The target was a bacterial HTH HARE-type domain-containing protein.

Target sequence: MYAKTEAAYLILKDYKKPLHVREIIRIALANGMFETKGKTPELSLSASIYSENKLRTQKGESLRFCRIGKETWGLIEWGLEPIKPKVSKWVRRG

Starting nanobody, numbered sequentially along the chain: QVQLQESGGGLVQPGGSLRLSCAASGTIISNHYMGWYRQAPGKERELVASINEADVTWYAESVEGRFTISRDNVKNTLYLQMNSLKPEDTAMYYCRDGKTRSWGQGTQVTVSS

Predicted complex (target, then binder):
Amino acid sequence: MYAKTEAAYLILKDYKKPLHVREIIRIALANGMFETKGKTPELSLSASIYSENKLRTQKGESLRFCRIGKETWGLIEWGLEPIKPKVSKWVRRG
Amino acid sequence: QVQLQESGGGLVQPGGSLRLSCAASGTIISNHYMGWYRQAPGKERELVASINEADVTWYAESVEGRFTISRDNVKNTLYLQMNSLKPEDTAMYYCRDGKTRSWGQGTQVTVSS
Repeated sequence: MYAKTEAAYLILKDYKKPLHVREIIRIALANGMFETKGKTPELSLSASIYSENKLRTQKGESLRFCRIGKETWGLIEWGLEPIKPKVSKWVRRG
Repeated sequence: QVQLQESGGGLVQPGGSLRLSCAASGTIISNHYMGWYRQAPGKERELVASINEADVTWYAESVEGRFTISRDNVKNTLYLQMNSLKPEDTAMYYCRDGKTRSWGQGTQVTVSS
């Protein structure tokens, strides 16, 4: 039995491509990696990933997950995450 | 010095096809995690296709079935074959090498009736 974010990490690492949360859940359940008892397993997994990212940010640790698209996740270690330019704050009168 | 040079963009009618190329120099891309991104005016840059070090491909839902990513290891070049183009595919397209964290300059694709 794995924590949800550990299962997600291992699945993404094994599949080596971005996956929709629905697919991550399907694979995790099929392999007995965790159980879901709620009506919204996709929301629960997403919330766990966001919570891990928030906690690691607070602790100054490197993140593992990056959002690739709607409900779709990949691994930061792949290097495909967009480099967002630092947008200077625009100073507007008023 | 790592350089990625995109080409193959242009103006095309809806339903048309284009093949984008990304020629790499200063690195060998044959086992790199590579991606094609696009950015339309006023929108965030988005990943549309990727190919990993073992040639496993991924496509965004909006392009799956229409776009094909591939690479030619002899020419050290990444490709994006774009078929059945739609106006919403209009964007600047960028090549990304995940290992060297390099970007190309982009090539414009415009799909207009």

All structures here were modeled, and every effect on binding is a prediction drawn from them rather than a measurement.

## Design 1: I28T

The change I28T, in CDR1, was predicted to be tolerated. Neither isoleucine nor the smaller, more polar threonine kept a stable contact with the target, which probably explains why the exchange made little difference. The starting nanobody remained the reference, the best design so far and the one on which the next was built.

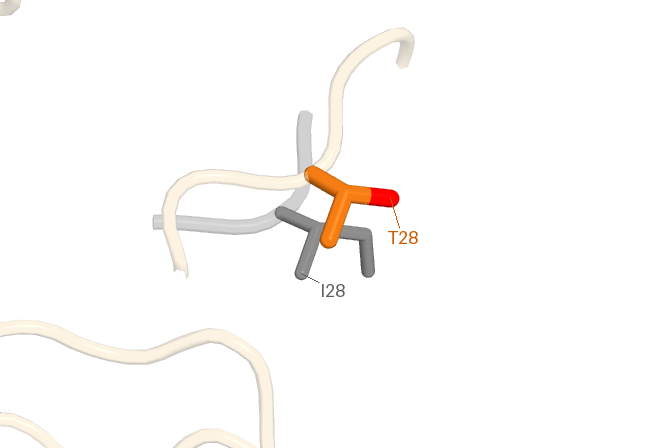
I28T, with no target residue near enough to draw; close-ups show the old side chain in gray, the new one in orange and any target residues in blue. These views use one predicted model apiece and draw its polar contacts as dashes; the text follows the consensus of the predictions, so the two can differ.

## Design 2: G98N

With G98N, in CDR3, the nanobody was predicted to bind worse. Glycine had only grazed target W78, G79 and L80, and the asparagine variant could not be placed reliably on the target. Adding a side chain may have disturbed the loop in this background, but there were no dependable contacts to confirm that. G98 stayed.

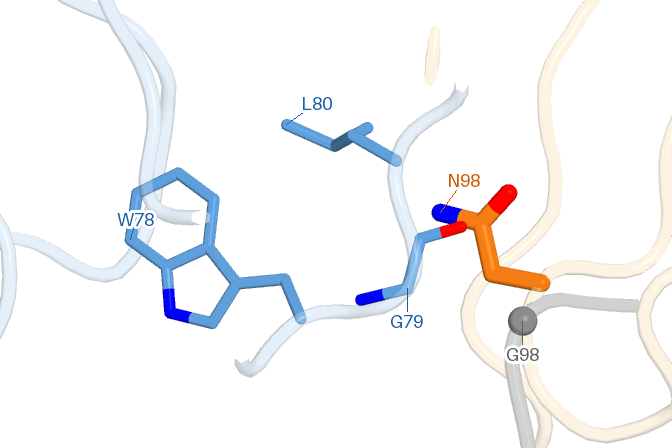
G98N beside target W78, G79 and L80.

## Design 3: G35N

G35N, in CDR1, was predicted to improve binding. Both residues made only marginal contact with target L80, but the nanobody shifted on the target. Binder Y33 gained a hydrogen bond to target W78, binder R101 gained one to the backbone of target I76, and binder V56 settled against target K16. In exchange, Y33 left target L80, and binder N52 lost its hydrogen bond to the K16 backbone. The benefit seemed to lie in this rearrangement, and the design became the reference.

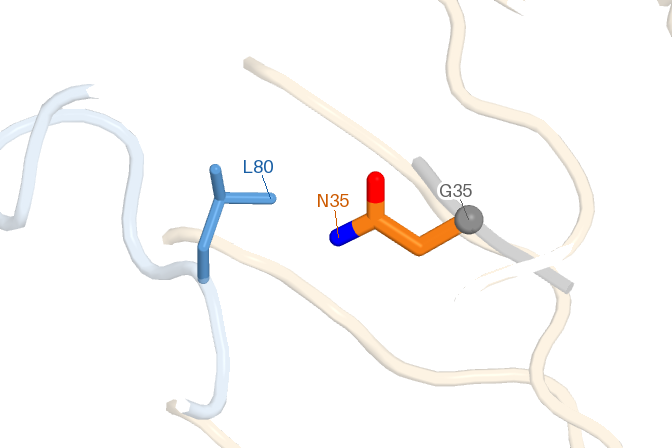
G35N next to target L80.

## Design 4: N52S

The CDR2 change N52S was expected to enhance affinity. Asparagine had been only just within reach of target K16, whereas serine rested against it. Binder A54 also met K16, and binder E53 formed a salt bridge with it, although binder Y33 lost its bond to target W78 and binder R101 its contact with target G79. The shorter side chain plausibly let the loop close around the lysine. S52 was carried forward.

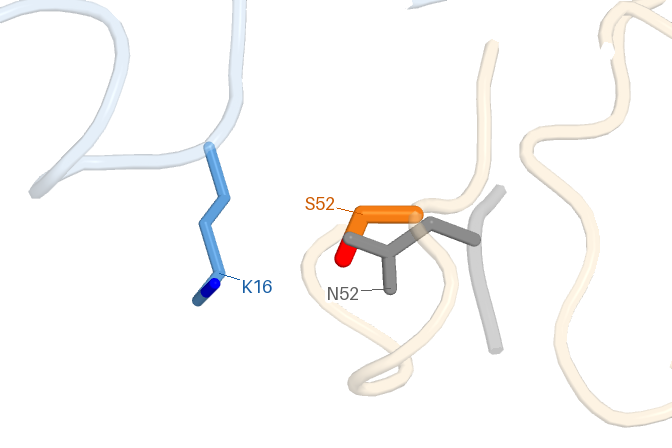
N52S with target K16.

## Design 5: E53D/A54D

Together, the CDR2 changes E53D/A54D were predicted to be advantageous. D53 preserved the salt bridge to target K16, while D54 kept the alanine's packing and added a salt bridge to the same lysine. Binder Y33 traded its bond to the K16 backbone for packing against that residue and regained its bond to target W78. Extra negative charge beside the positive lysine was a likely cause, though neither change was tested alone. Both entered the reference.

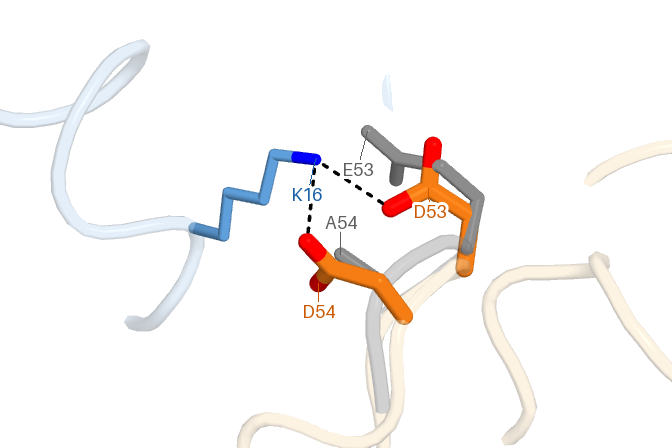
E53D/A54D with target K16.

## Design 6: G98N

Made again on the updated reference, G98N was predicted to leave binding about the same. Where glycine had skimmed target W78 and G79, asparagine lay against W78 and hydrogen-bonded to the backbone of target E77. Binder N35 also gained a bond to the W78 backbone. New hydrogen bonds need not bring a net gain, since polar groups give up water to form them. The change was not kept, but the contrast with design 2 showed that its effect depended on the surrounding sequence.

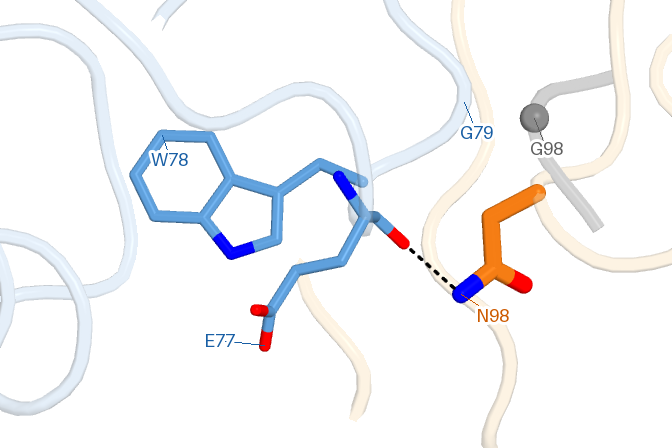
G98N alongside target E77, W78 and G79.

## Design 7: V56Q

V56Q, in CDR2, was predicted to impair binding. Valine had packed against both target K16 and K17, but glutamine retained only K16. A lysine has a hydrocarbon stem below its charged tip, and compact, nonpolar valine probably suited these stems better than a flexible, polar residue did. The reference kept V56.

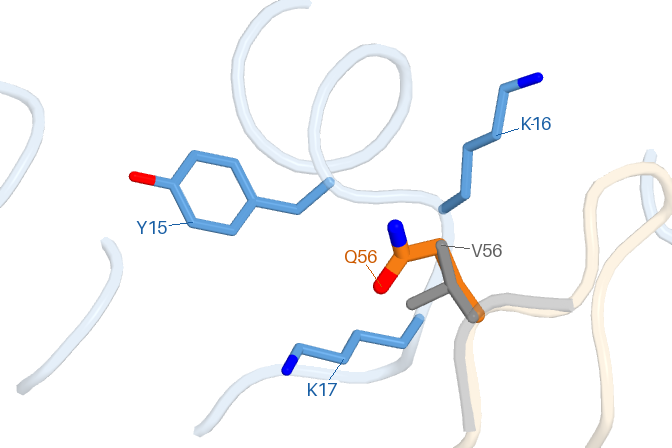
V56Q near target Y15, K16 and K17.

## Design 8: D54A/W58T

The CDR2 pair D54A/W58T was predicted to be severely damaging. In the reference, D54 had formed a salt bridge with target K16, and W58 had covered target K17, P18 and I68. The variant gave no trustworthy model of the complex. Removing a charge and a broad aromatic surface together presumably cost too much, although their shares could not be separated. Both changes were discarded.

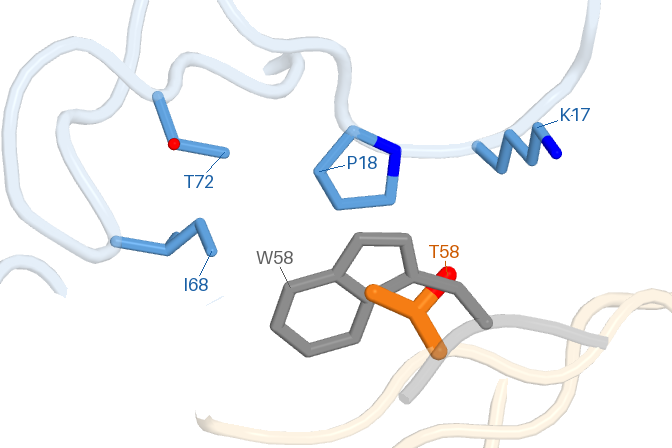
W58T with target K17, P18, I68 and T72.

## Design 9: S52I

The design carrying S52I was predicted to bind far worse. Serine had sat directly against target K16, and with isoleucine no binding arrangement could be assigned with confidence. A bulky, branched side chain may not have fitted between CDR2 and the target, in keeping with the earlier advantage of serine over asparagine. S52 was retained.

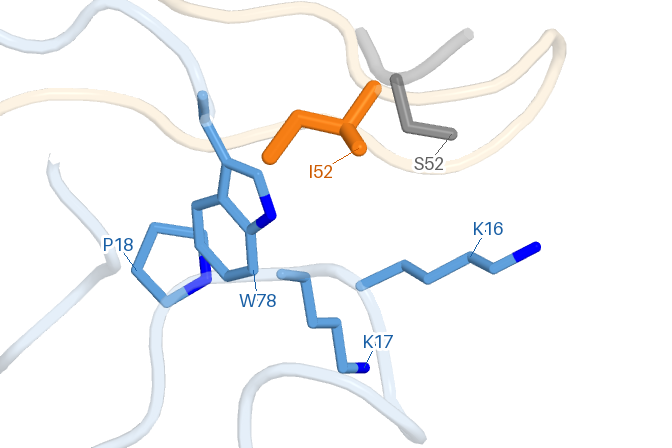
S52I among target K16, K17, P18 and W78.

## Design 10: S52G

At the same position, S52G was expected to reduce affinity. Glycine lost the serine's contact with target K16. Binder D53 now touched K16 without a salt bridge, binder D54 stopped packing against it, and binder W58 parted from target K17, although binder Y33 recovered its bond to the K16 backbone. Taken together, the variants suggested that position 52 needed a side chain small enough to fit yet able to support the loop. The reference was unchanged.

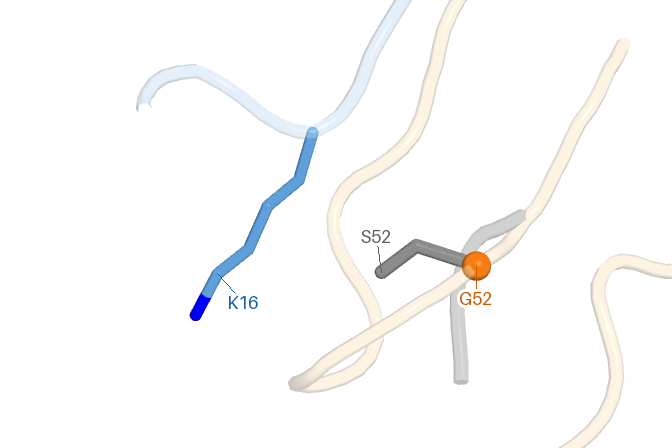
S52G beside target K16.

## Design 11: D54A/V56S

Combining D54A/V56S in CDR2 gave a design that was far inferior by the score. A54 still packed against target K16 but could not form the salt bridge. S56 merely brushed target Y15, K16 and K17, where valine had rested on both lysines, and binder W58 also lost K17. The simultaneous loss of charge pairing and nonpolar packing probably accounted for the drop. Neither change was adopted.

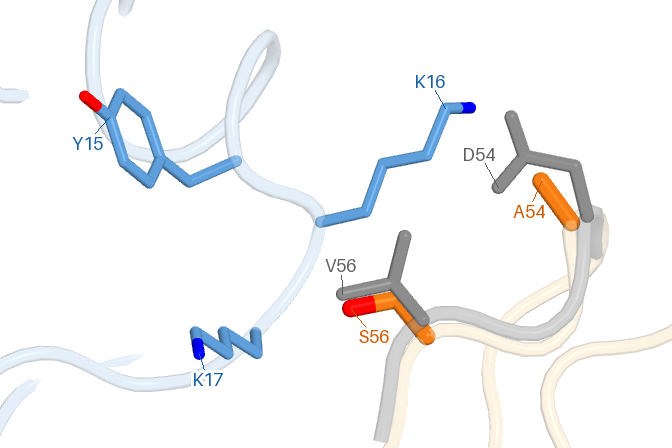
D54A/V56S with target Y15, K16 and K17.

## Design 12: N35G

N35G, which restored the original CDR1 residue, was predicted to be advantageous. Asparagine had scarcely reached target L80, and glycine made no lasting contact. The nanobody shifted again, so that binder Y33 regained target L80 and a hydrogen bond to the backbone of target K16, while losing its bond to target W78. Position 35 appeared to act indirectly, through the seating of the nanobody, with a preference that reversed once CDR2 had been remodeled. G35 passed into the new reference.

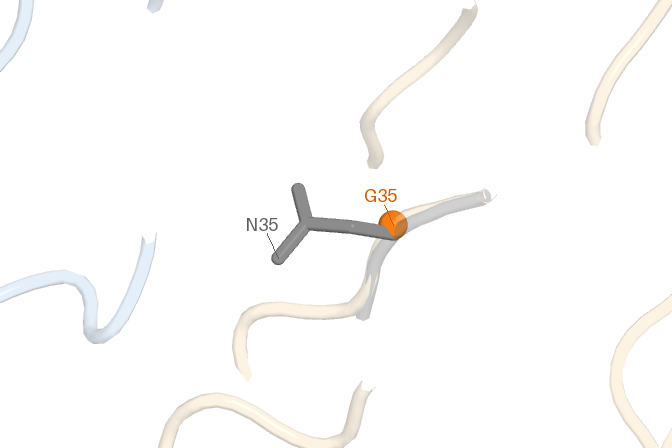
N35G, with the earlier binder superimposed on the new pose and no target residue close enough to draw.

## Design 13: D53E/V56A

The CDR2 changes D53E/V56A were expected to reduce affinity sharply. Glutamate carried the same charge as aspartate, yet the salt bridge to target K16 gave way to a glancing contact. Alanine only grazed target Y15 and K16, without the valine's packing against K16 and K17. Because E53 had formed the salt bridge in design 4, glutamate was not inherently unable to do so, and the penalty could not be assigned to either change alone. D53 and V56 stayed.

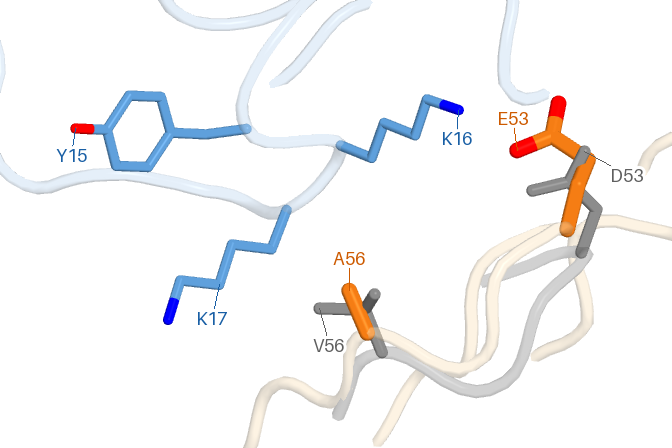
D53E/V56A near target Y15, K16 and K17.

## Design 14: S50R

Introducing S50R in CDR2 was predicted to impair binding. Serine had lain at the edge of target P18, whereas arginine reached target K17, P18 and L80 and hydrogen-bonded to the backbone of target K16. Binder Y33 lost its own bond to that backbone but gained one to target W78, and binder R96 and R101 gained contacts with target L80 and I76, respectively. The added contacts did not explain the result, though crowding by a large side chain may have outweighed them. The change was dropped.

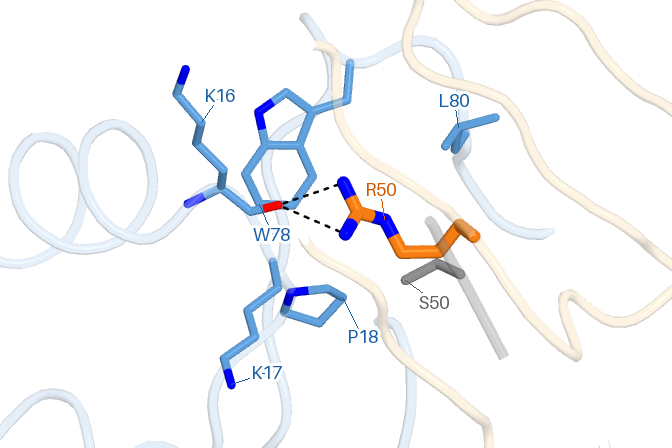
S50R among target K16, K17, P18, W78 and L80.

## Design 15: S50Y

With S50Y, the nanobody was predicted to bind worse than the reference. Unlike serine, tyrosine bonded to the backbone of target K16 and packed against target K17, P18, W78 and L80. Meanwhile, binder Y33 lost its contacts with K16 and L80. Both large residues at position 50 thus seemed to compete with a neighbor for the same surface. Serine was kept.

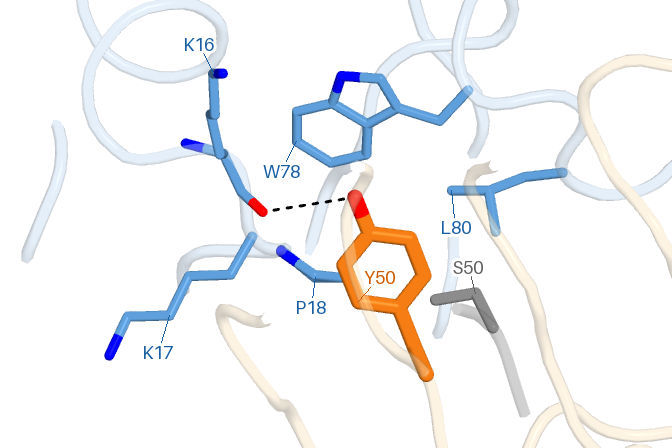
S50Y with target K16, K17, P18, W78 and L80.

## Design 16: Y33S

The CDR1 change Y33S was predicted to be tolerated. Tyrosine had contacted target K16, W78 and L80 and bonded to the K16 backbone, while serine retained only L80. Elsewhere, binder R101 gained a hydrogen bond to the backbone of target I76 and a salt bridge with target E81, which may have compensated. A residue with extensive contacts could therefore still be replaceable, although Y33 remained in the reference.

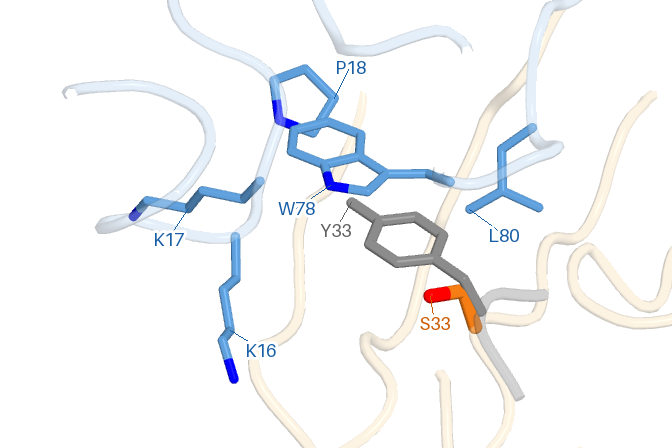
Y33S beside target K16, K17, P18, W78 and L80.

## Design 17: H32K

H32K, in CDR1, was predicted to improve binding. Neither histidine nor lysine engaged the target consistently. However, binder Y33 exchanged its hydrogen bond to the backbone of target K16 for one to target W78, binder Y37 packed against target P82, and binder S50 met target L80. The effect was presumably indirect, and the contacts did not reveal how lysine produced it. K32 was accepted into the reference.

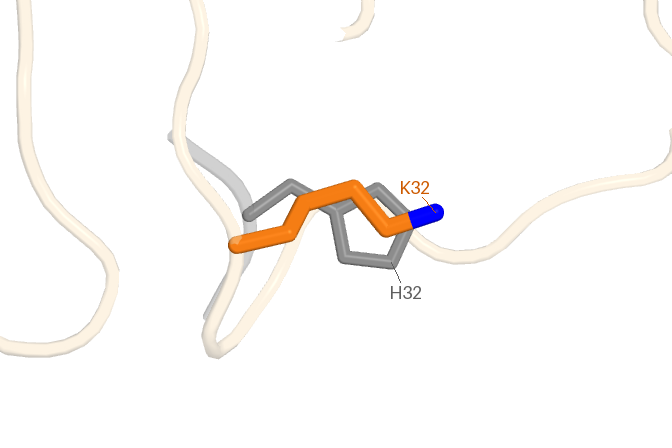
H32K, with no target residue near enough to be shown.

## The resulting nanobody and the target's preferences

Design 17 was the best overall. It carried H32K/N52S/E53D/A54D, had a confidently modeled interface and was predicted to bind far better than the starting nanobody.

Final sequence: QVQLQESGGGLVQPGGSLRLSCAASGTIISNKYMGWYRQAPGKERELVASISDDDVTWYAESVEGRFTISRDNVKNTLYLQMNSLKPEDTAMYYCRDGKTRSWGQGTQVTVSS

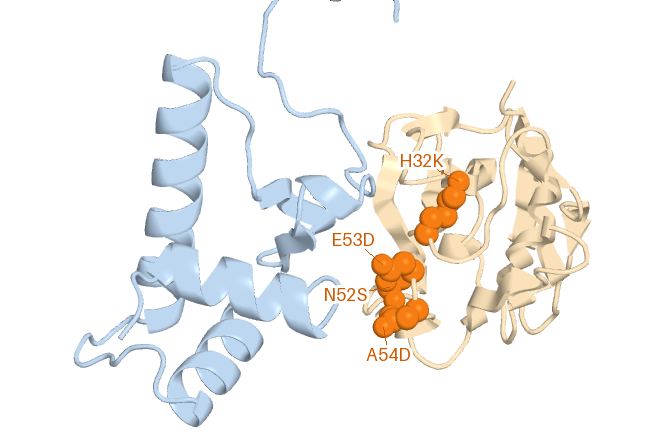
The final complex, with the target in pale blue, the binder in pale orange and the side chains of H32K/N52S/E53D/A54D as orange spheres.

The predictions favored a CDR2 fitted closely around target K16 and K17. This meant a small serine at binder position 52, aspartates at 53 and 54 to pair with the charge of K16, and a compact, nonpolar valine at 56 against both lysines. Binder W58 spread an aromatic surface over target K17, P18 and I68, although its contribution was never isolated.

The rest of the modeled interface relied largely on positions that were not varied. In the binder's framework, Y37, E44 and L47 together covered target I68, L80, P82 and I83. In CDR3, R96 and R101 bonded to the target backbone and formed salt bridges with target E81. Within CDR1, the predictions preferred lysine to histidine at 32, accepted tyrosine or serine at 33, and favored glycine at 35 once CDR2 had changed.

The predictions argued against large residues at binder position 50, either bulk or the absence of a side chain at 52, and glutamine at 56. They strongly disfavored paired changes that gave up a salt bridge to target K16 while shrinking the nonpolar side chain at binder position 56 or 58.